# Designing a helical minibinder for a HicB-like antitoxin

The starting design is a 91-residue helical minibinder that lays its fourth helix across the strands and a neighboring helix of its target, the HicB-like antitoxin of an Actinomycetes HicAB toxin-antitoxin system. All structures here are models, and every effect on binding is a prediction drawn from them.

Target sequence: MRTYVAIAERSGDWWAISVPELPGVFTQAKTLERGEAMAREAIALMVDVPAHMVEVKLETEVPAAAHELDDLRLARRRRAEASEREAVNLVKAAQRLTSVMSVRDAGKVLGVSYQRVSQLSRTRLPAVGEKSARRRTTT

Starting binder: MSELEEVLEELFRVLDRLLAGETPDEEEVARLHERVFALGGPGRIEESAVERLEQAAEALDDVEISPPIRLQLQGIIAFLLHKARRARRRE

The two are predicted to dock like this:
Amino acid sequence: MRTYVAIAERSGDWWAISVPELPGVFTQAKTLERGEAMAREAIALMVDVPAHMVEVKLETEVPAAAHELDDLRLARRRRAEASEREAVNLVKAAQRLTSVMSVRDAGKVLGVSYQRVSQLSRTRLPAVGEKSARRRTTT
Amino acid sequence: MSELEEVLEELFRVLDRLLAGETPDEEEVARLHERVFALGGPGRIEESAVERLEQAAEALDDVEISPPIRLQLQGIIAFLLHKARRARRRE
């Protein structure tokens, strides 16, 4: 089984689909589902394998909404970062609370079950200041 | 006559024969495919030709031909239509 990336670009009422690894493979379709199927068939014929041996990873481009999609992507990234911070802070809070109170009382403070508090209190966190500690400066 | 115009005329001849019930020669379609994907540089496709290409794309779904020929013709049409649509976006 091999995975090929296909680029589906919105173009009028169609998706224009290309495969960068296989420049001679090009197709179009009204829907992404049909476009993926047509790309899989064309790839399979180009590389001479049965279609079920081809996996397609479809990446989409919509030029008319590029700005809106970029904004959405950034917002999703920020939400994921905030969610990660929340998870870390929940662990820190659970550990601090259980050092001075019961897991039942800590659960009421945090708004989670006492079983969840017990799990959180056993969670290991990276050392203080762990943010990107392994990352080197790059340009 | 430009290289694009020659390719379009040849493509339409192949498509007209196919829709009239003739089986295209595989080598003829393969050579046309190679020429189309070797096209470089700018070229405008007239609106009437765009309409014919769109109609041909729809018609090919209903024609009984071997998958290699069908996929190559579909790819030629899709590539040319994409080229035309990108040119309109720059306007």

Along binder helix 4, R70 and L71 meet the target helix around E41 and A42. Binder A78 and F79 lie against the strand carrying target F26, while binder H82, R85, R86 and R89 face the region around target E9 and S11. From the sides, binder H33 and F37 reach target G24, and binder D61 forms a salt bridge with target R34. Each mutant is made from, and compared with, the best design so far, called the parent sequence.

## The strands around target E9 and W14

What does H82V do, given that the binder's histidine rests against target E9, A16 and F26?

It ranks worse and is set aside. Valine reaches only F26, and the salt bridge from binder R89 to target E9 disappears. The short side chain probably cannot span this patch.

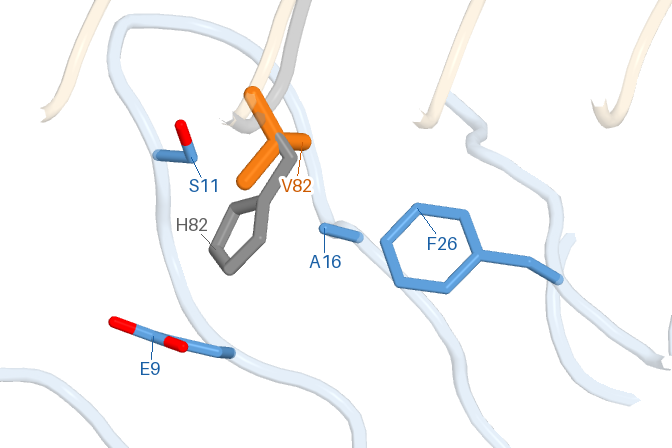
H82V is shown with target E9, S11, A16 and F26, with the old side chain in gray, the new one in orange and target residues in blue. These views use one predicted model apiece and draw its polar contacts as dashes; some don't hold up in repeat predictions, and the text doesn't count them.

What if L81G removes a leucine that grazes target Q28, while R86K replaces an arginine salt-bridged to target E9?

Predicted affinity increases, and this mutant becomes the parent sequence. G81 has no lasting target contact and K86 only brushes E9. Elsewhere, binder E54 gains a hydrogen bond to target W14, binder A57 settles against the same ring, and binder H82 meets target S11. Removing bulk may let the helices sit closer, though neither mutation can be credited alone.

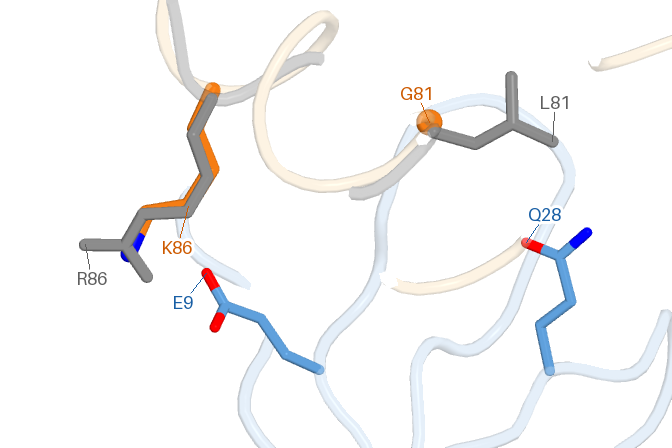
L81G and R86K appear beside target E9 and Q28.

Binder E54 now hydrogen-bonds to target W14, and binder I77 lightly contacts target Q28. How do E54K and I77V fare together?

They rank about the same, so the parent sequence stays. K54 loses regular contact with the target, while V77 still skims Q28. Binder L71 also leaves target A42, and binder R85 loses its bond to the backbone of target S11. These losses do not explain the unchanged result, but they suggest that the bond to W14 is dispensable.

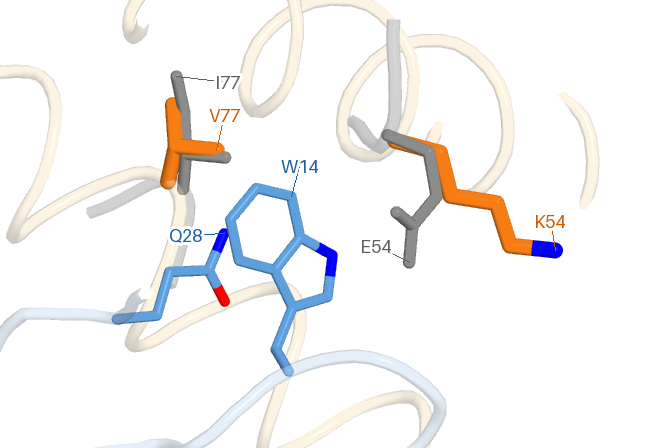
E54K and I77V are drawn with target W14 and Q28.

## Target F26 to Q28 and nearby S11

What follows from A78D and H82Q, where the alanine lies against target F26, T27 and Q28, and the histidine hydrogen-bonds to target E9 and S11 while touching A16 and F26?

The pair is predicted to destabilize the complex severely and is dropped. The binder can no longer be placed reliably. Burying an aspartate's charge against the strand is a plausible cause, although the loss of histidine may contribute.

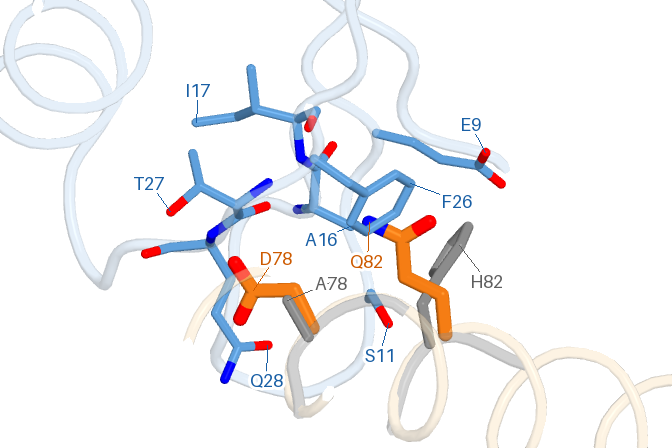
A78D and H82Q are overlaid on the parent's pose, near target E9, S11, A16 and F26 to Q28.

How does A78S alone affect the alanine's seat on target F26, T27 and Q28?

It is expected to hurt, so alanine stays. Serine keeps those neighbors and adds a hydrogen bond to the Q28 backbone, and binder R85 gains contact with target W14. The contacts alone do not account for the decline; stripping water from the hydroxyl may cost more than the new bond returns.

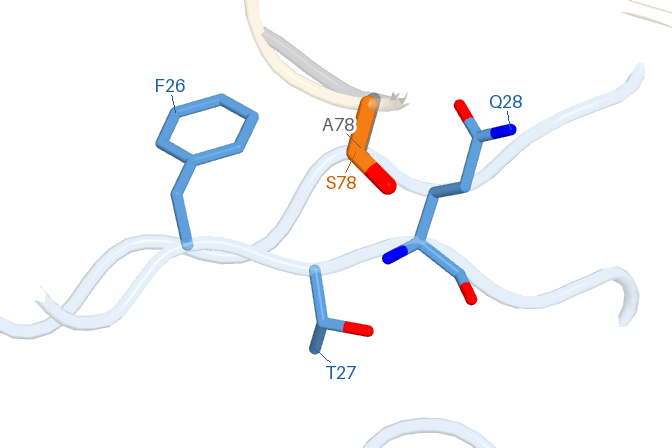
A78S is shown against target F26, T27 and Q28.

Binder R85 lies along target S11 and hydrogen-bonds to its backbone, its side chain and target Q28. What happens with R85Y?

Predicted affinity decreases, and the mutation is not kept. Tyrosine leans on target S11 and G12 without making those hydrogen bonds. A rigid ring probably cannot place donors where the flexible arginine does.

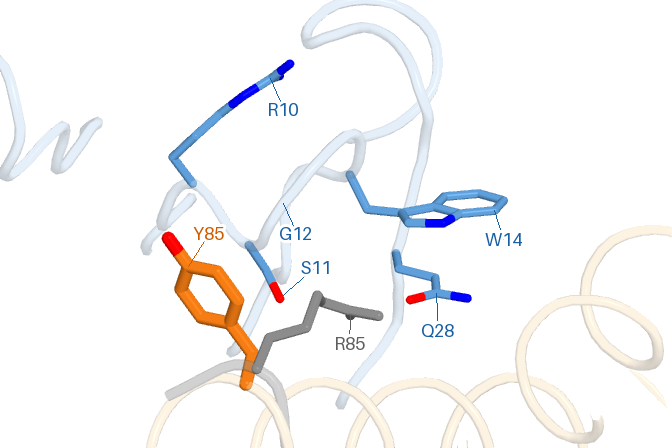
R85Y appears among target R10, S11, G12, W14 and Q28.

What about combining F37L, at a binder ring touching target F26, with A78S, at the alanine facing target F26 to Q28?

This mutant ranks worse than the parent sequence, which is retained. L37 contacts target G24 instead of F26, and S78 again bonds to the Q28 backbone. Losing an aromatic contact could matter, but serine alone already ranks worse, so the leucine's share is unclear.

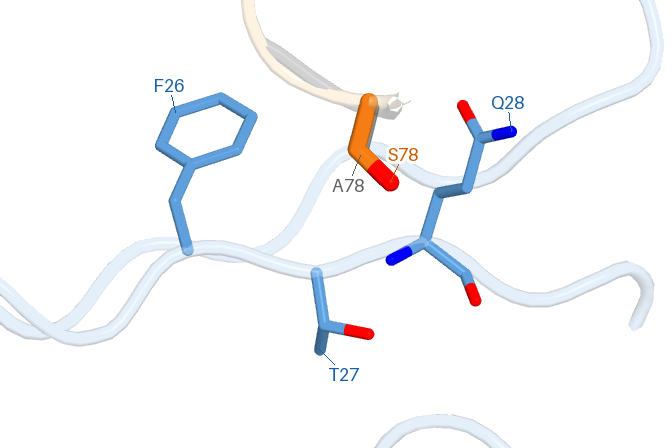
The A78S mutation of this pair is drawn with target F26, T27 and Q28.

How does R85H compare with the arginine and its hydrogen bonds to target S11 and Q28?

It is predicted to destabilize the complex, and arginine remains. Histidine still touches S11 but makes none of those bonds, and binder E54 loses its bond to target W14. Although polar, histidine seems too short for this role.

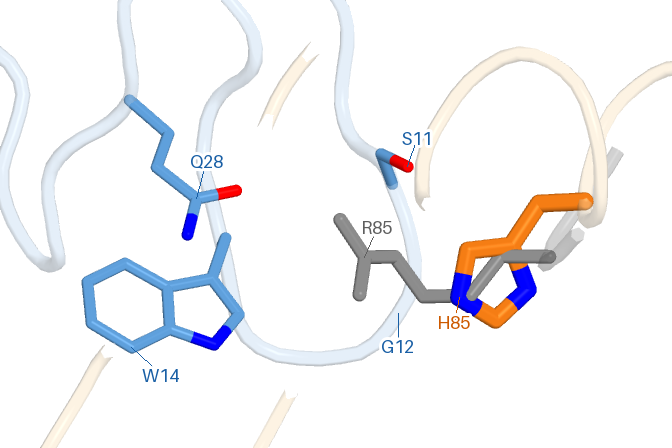
R85H is shown near target S11, G12, W14 and Q28.

What does A78N do where the alanine's methyl group meets target F26, T27 and Q28?

Predicted affinity decreases sharply, and the mutant is discarded. The model gives no dependable binding arrangement. Asparagine is neutral, so size and polarity appear sufficient to disrupt this site even without a charge.

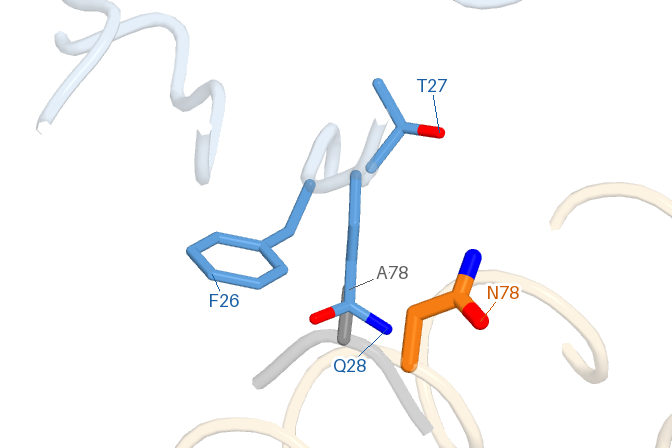
A78N appears beside target F26, T27 and Q28.

## The G24 loop and the adjoining strand face

Binder H33 rests on target G24 and hydrogen-bonds to its backbone, while binder G75 just reaches target F26. What comes of H33R with G75L?

The combination ranks far worse and is not adopted. Its position on the target becomes uncertain. Leucine may crowd a spot where glycine allows close approach, or arginine may fit the loop poorly; this mutant cannot separate the two.

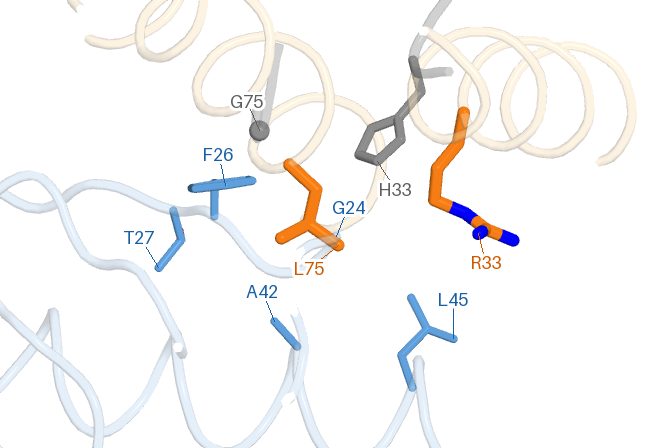
H33R and G75L are drawn with target G24, F26, T27, A42 and L45.

What if E54F replaces the glutamate bonded to target W14, and K86N replaces the lysine skimming target E9?

Together they are expected to hurt, leaving the parent sequence unchanged. F54 lies against target W14 and Q28, and N86 remains at the fringe of E9. Binder H82 shifts its contacts from target E9 and F26 to W14 and Q28. That rearrangement may outweigh the new aromatic packing.

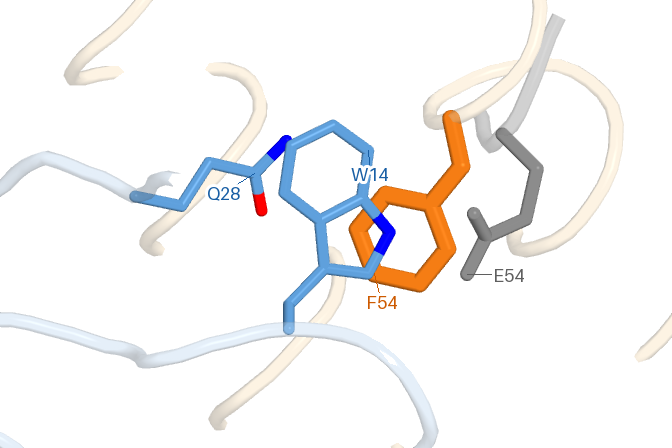
The E54F mutation of this pair is shown with target W14 and Q28.

Binder A78 sits on target F26 to Q28, and binder F79 also touches F26. How does A78N fare alongside F79L?

A large decrease in predicted affinity rules the pair out. No trustworthy docking arrangement emerges. A78N alone behaves similarly, so the result says little about F79L except that it does not rescue the asparagine.

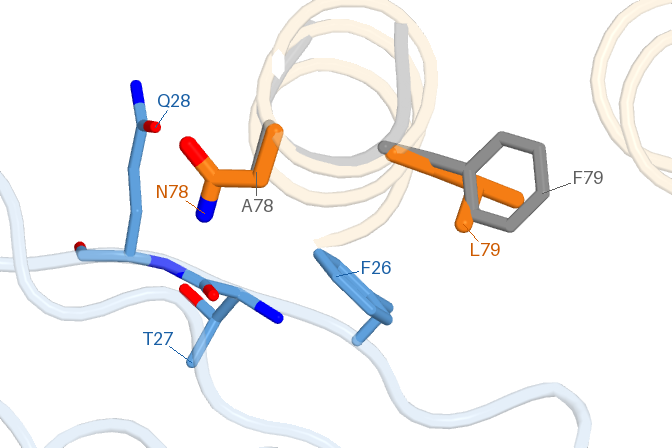
A78N and F79L are superimposed on the parent's pose beside target F26, T27 and Q28.

What happens when R85M puts another long, flexible side chain where arginine bonds to target S11 and Q28?

The mutant ranks far worse and is left behind. Methionine makes only glancing contact with S11, and binder H82 loses both its bond to target E9 and its packing against S11. Length without hydrogen-bond donors appears insufficient, and arginine may also help hold H82 in place.

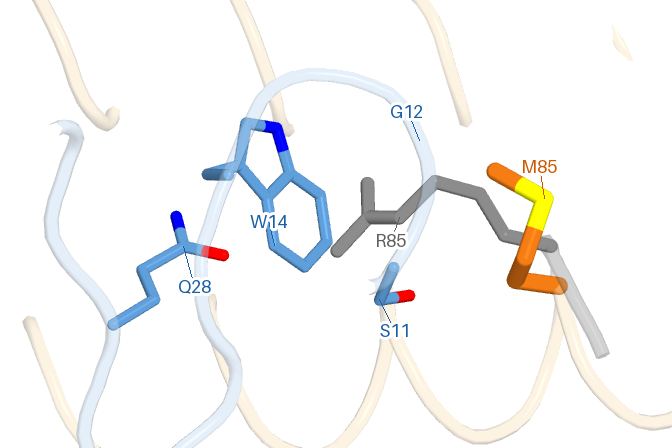
R85M appears with target S11, G12, W14 and Q28.

## The two ends of binder helix 4

Binder L71 nestles against A42 and L45 on the target helix. What is the effect of L71I?

It is predicted to stabilize the complex, and it joins L81G and R86K in the parent sequence. Isoleucine keeps those contacts and also reaches target E41, while binder R70 regains the salt bridge to E41 seen in the starting design. Branching nearer the backbone probably fits this surface better while preserving hydrophobic character.

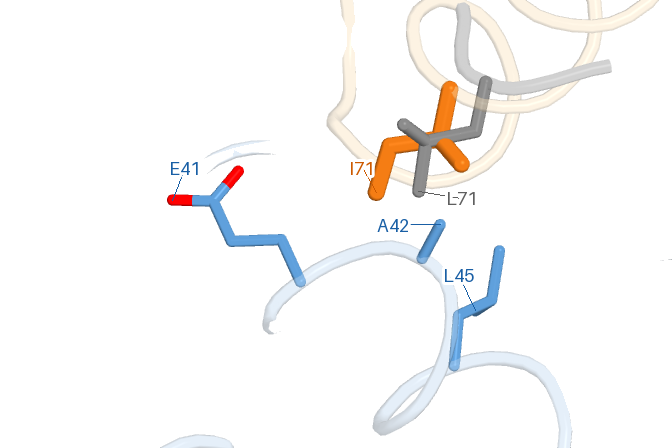
L71I is shown against target E41, A42 and L45.

With I71 in place, what does R85M do at the arginine that still bonds to target S11 and Q28?

The mutation is again expected to hurt and is not carried forward. Methionine merely grazes target S11 and G12. Binder Q74 gains contact with target M38, but binder E54 loses its bond to W14, R70 its salt bridge to E41, and H82 its packing against S11. Arginine's polar tip seems valuable in both backgrounds.

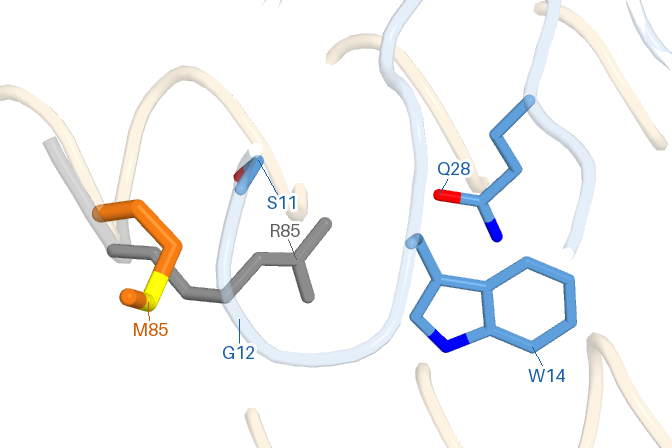
R85M is drawn beside target S11, G12, W14 and Q28.

Binder R89 has no persistent target contact in the parent sequence. What does R89A change?

Predicted affinity is essentially unchanged, and the parent sequence stands. Alanine does not engage the target either, which suggests that this side chain contributes little in the current arrangement.

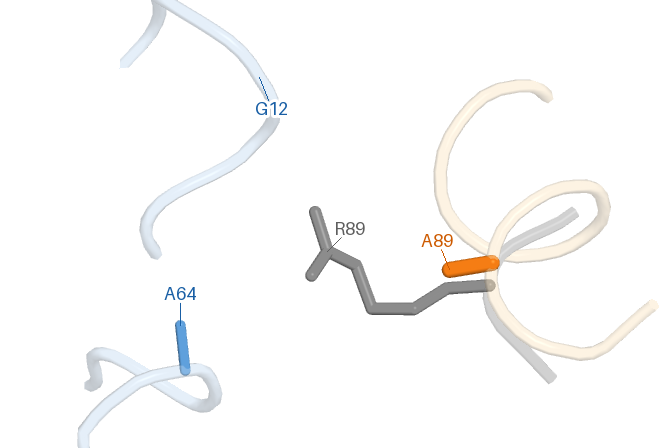
R89A is shown with target G12 and A64.

How do P68V and H82Q fare, when the proline touches target L45 and the histidine covers target E9, S11, A16 and F26, hydrogen-bonding to E9 and S11?

They rank worse, and neither is kept. V68 still meets L45. Q82 preserves the hydrogen bonds and the contact with A16 and F26, but no longer packs against E9 and S11. Binder R70 loses its salt bridge to target E41, while binder Q74 picks up target M38. The histidine ring may offer a fit that an amide lacks, though replacing proline could also be responsible.

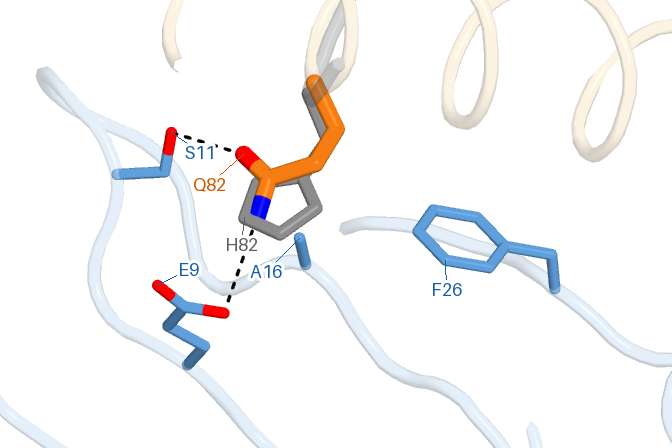
The H82Q mutation of this pair appears with target E9, S11, A16 and F26.

## The interface as a whole

The best design carries L71I, L81G and R86K. It ranks far better than the starting design, and its interface is modeled with confidence.

Final binder: MSELEEVLEELFRVLDRLLAGETPDEEEVARLHERVFALGGPGRIEESAVERLEQAAEALDDVEISPPIRIQLQGIIAFLGHKARKARRRE

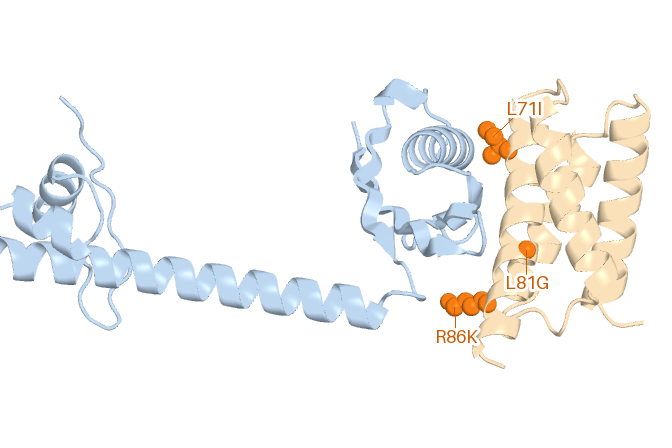
The whole complex shows the target in pale blue and the binder in pale orange, with side chains that differ from the start as orange spheres.

What does this target want from a binder?

At the center, the predictions favor a small, nonpolar alanine at binder position 78 against target F26 to Q28, with the rings of binder F37 and F79 beside F26. Toward target E9, S11 and Q28, they favor side chains that both pack and hydrogen-bond: histidine at 82 and a long, donor-rich arginine at 85. On the target helix, isoleucine is preferred to leucine at 71.

Around the rim of the final model, binder E58, D61 and R70 form salt bridges with target K30, R34 and E41, respectively, and binder H33 holds the backbone of target G24. Glycine at 81 and lysine at 86 are favored as a pair, while position 89 tolerates alanine.

The predictions argue against larger or polar residues at 78, valine at 82, and tyrosine, histidine or methionine at 85. H33R, F37L, E54F, P68V, G75L, F79L, H82Q and K86N appear only in double mutants that rank worse, so they warrant caution, although their individual effects remain unresolved.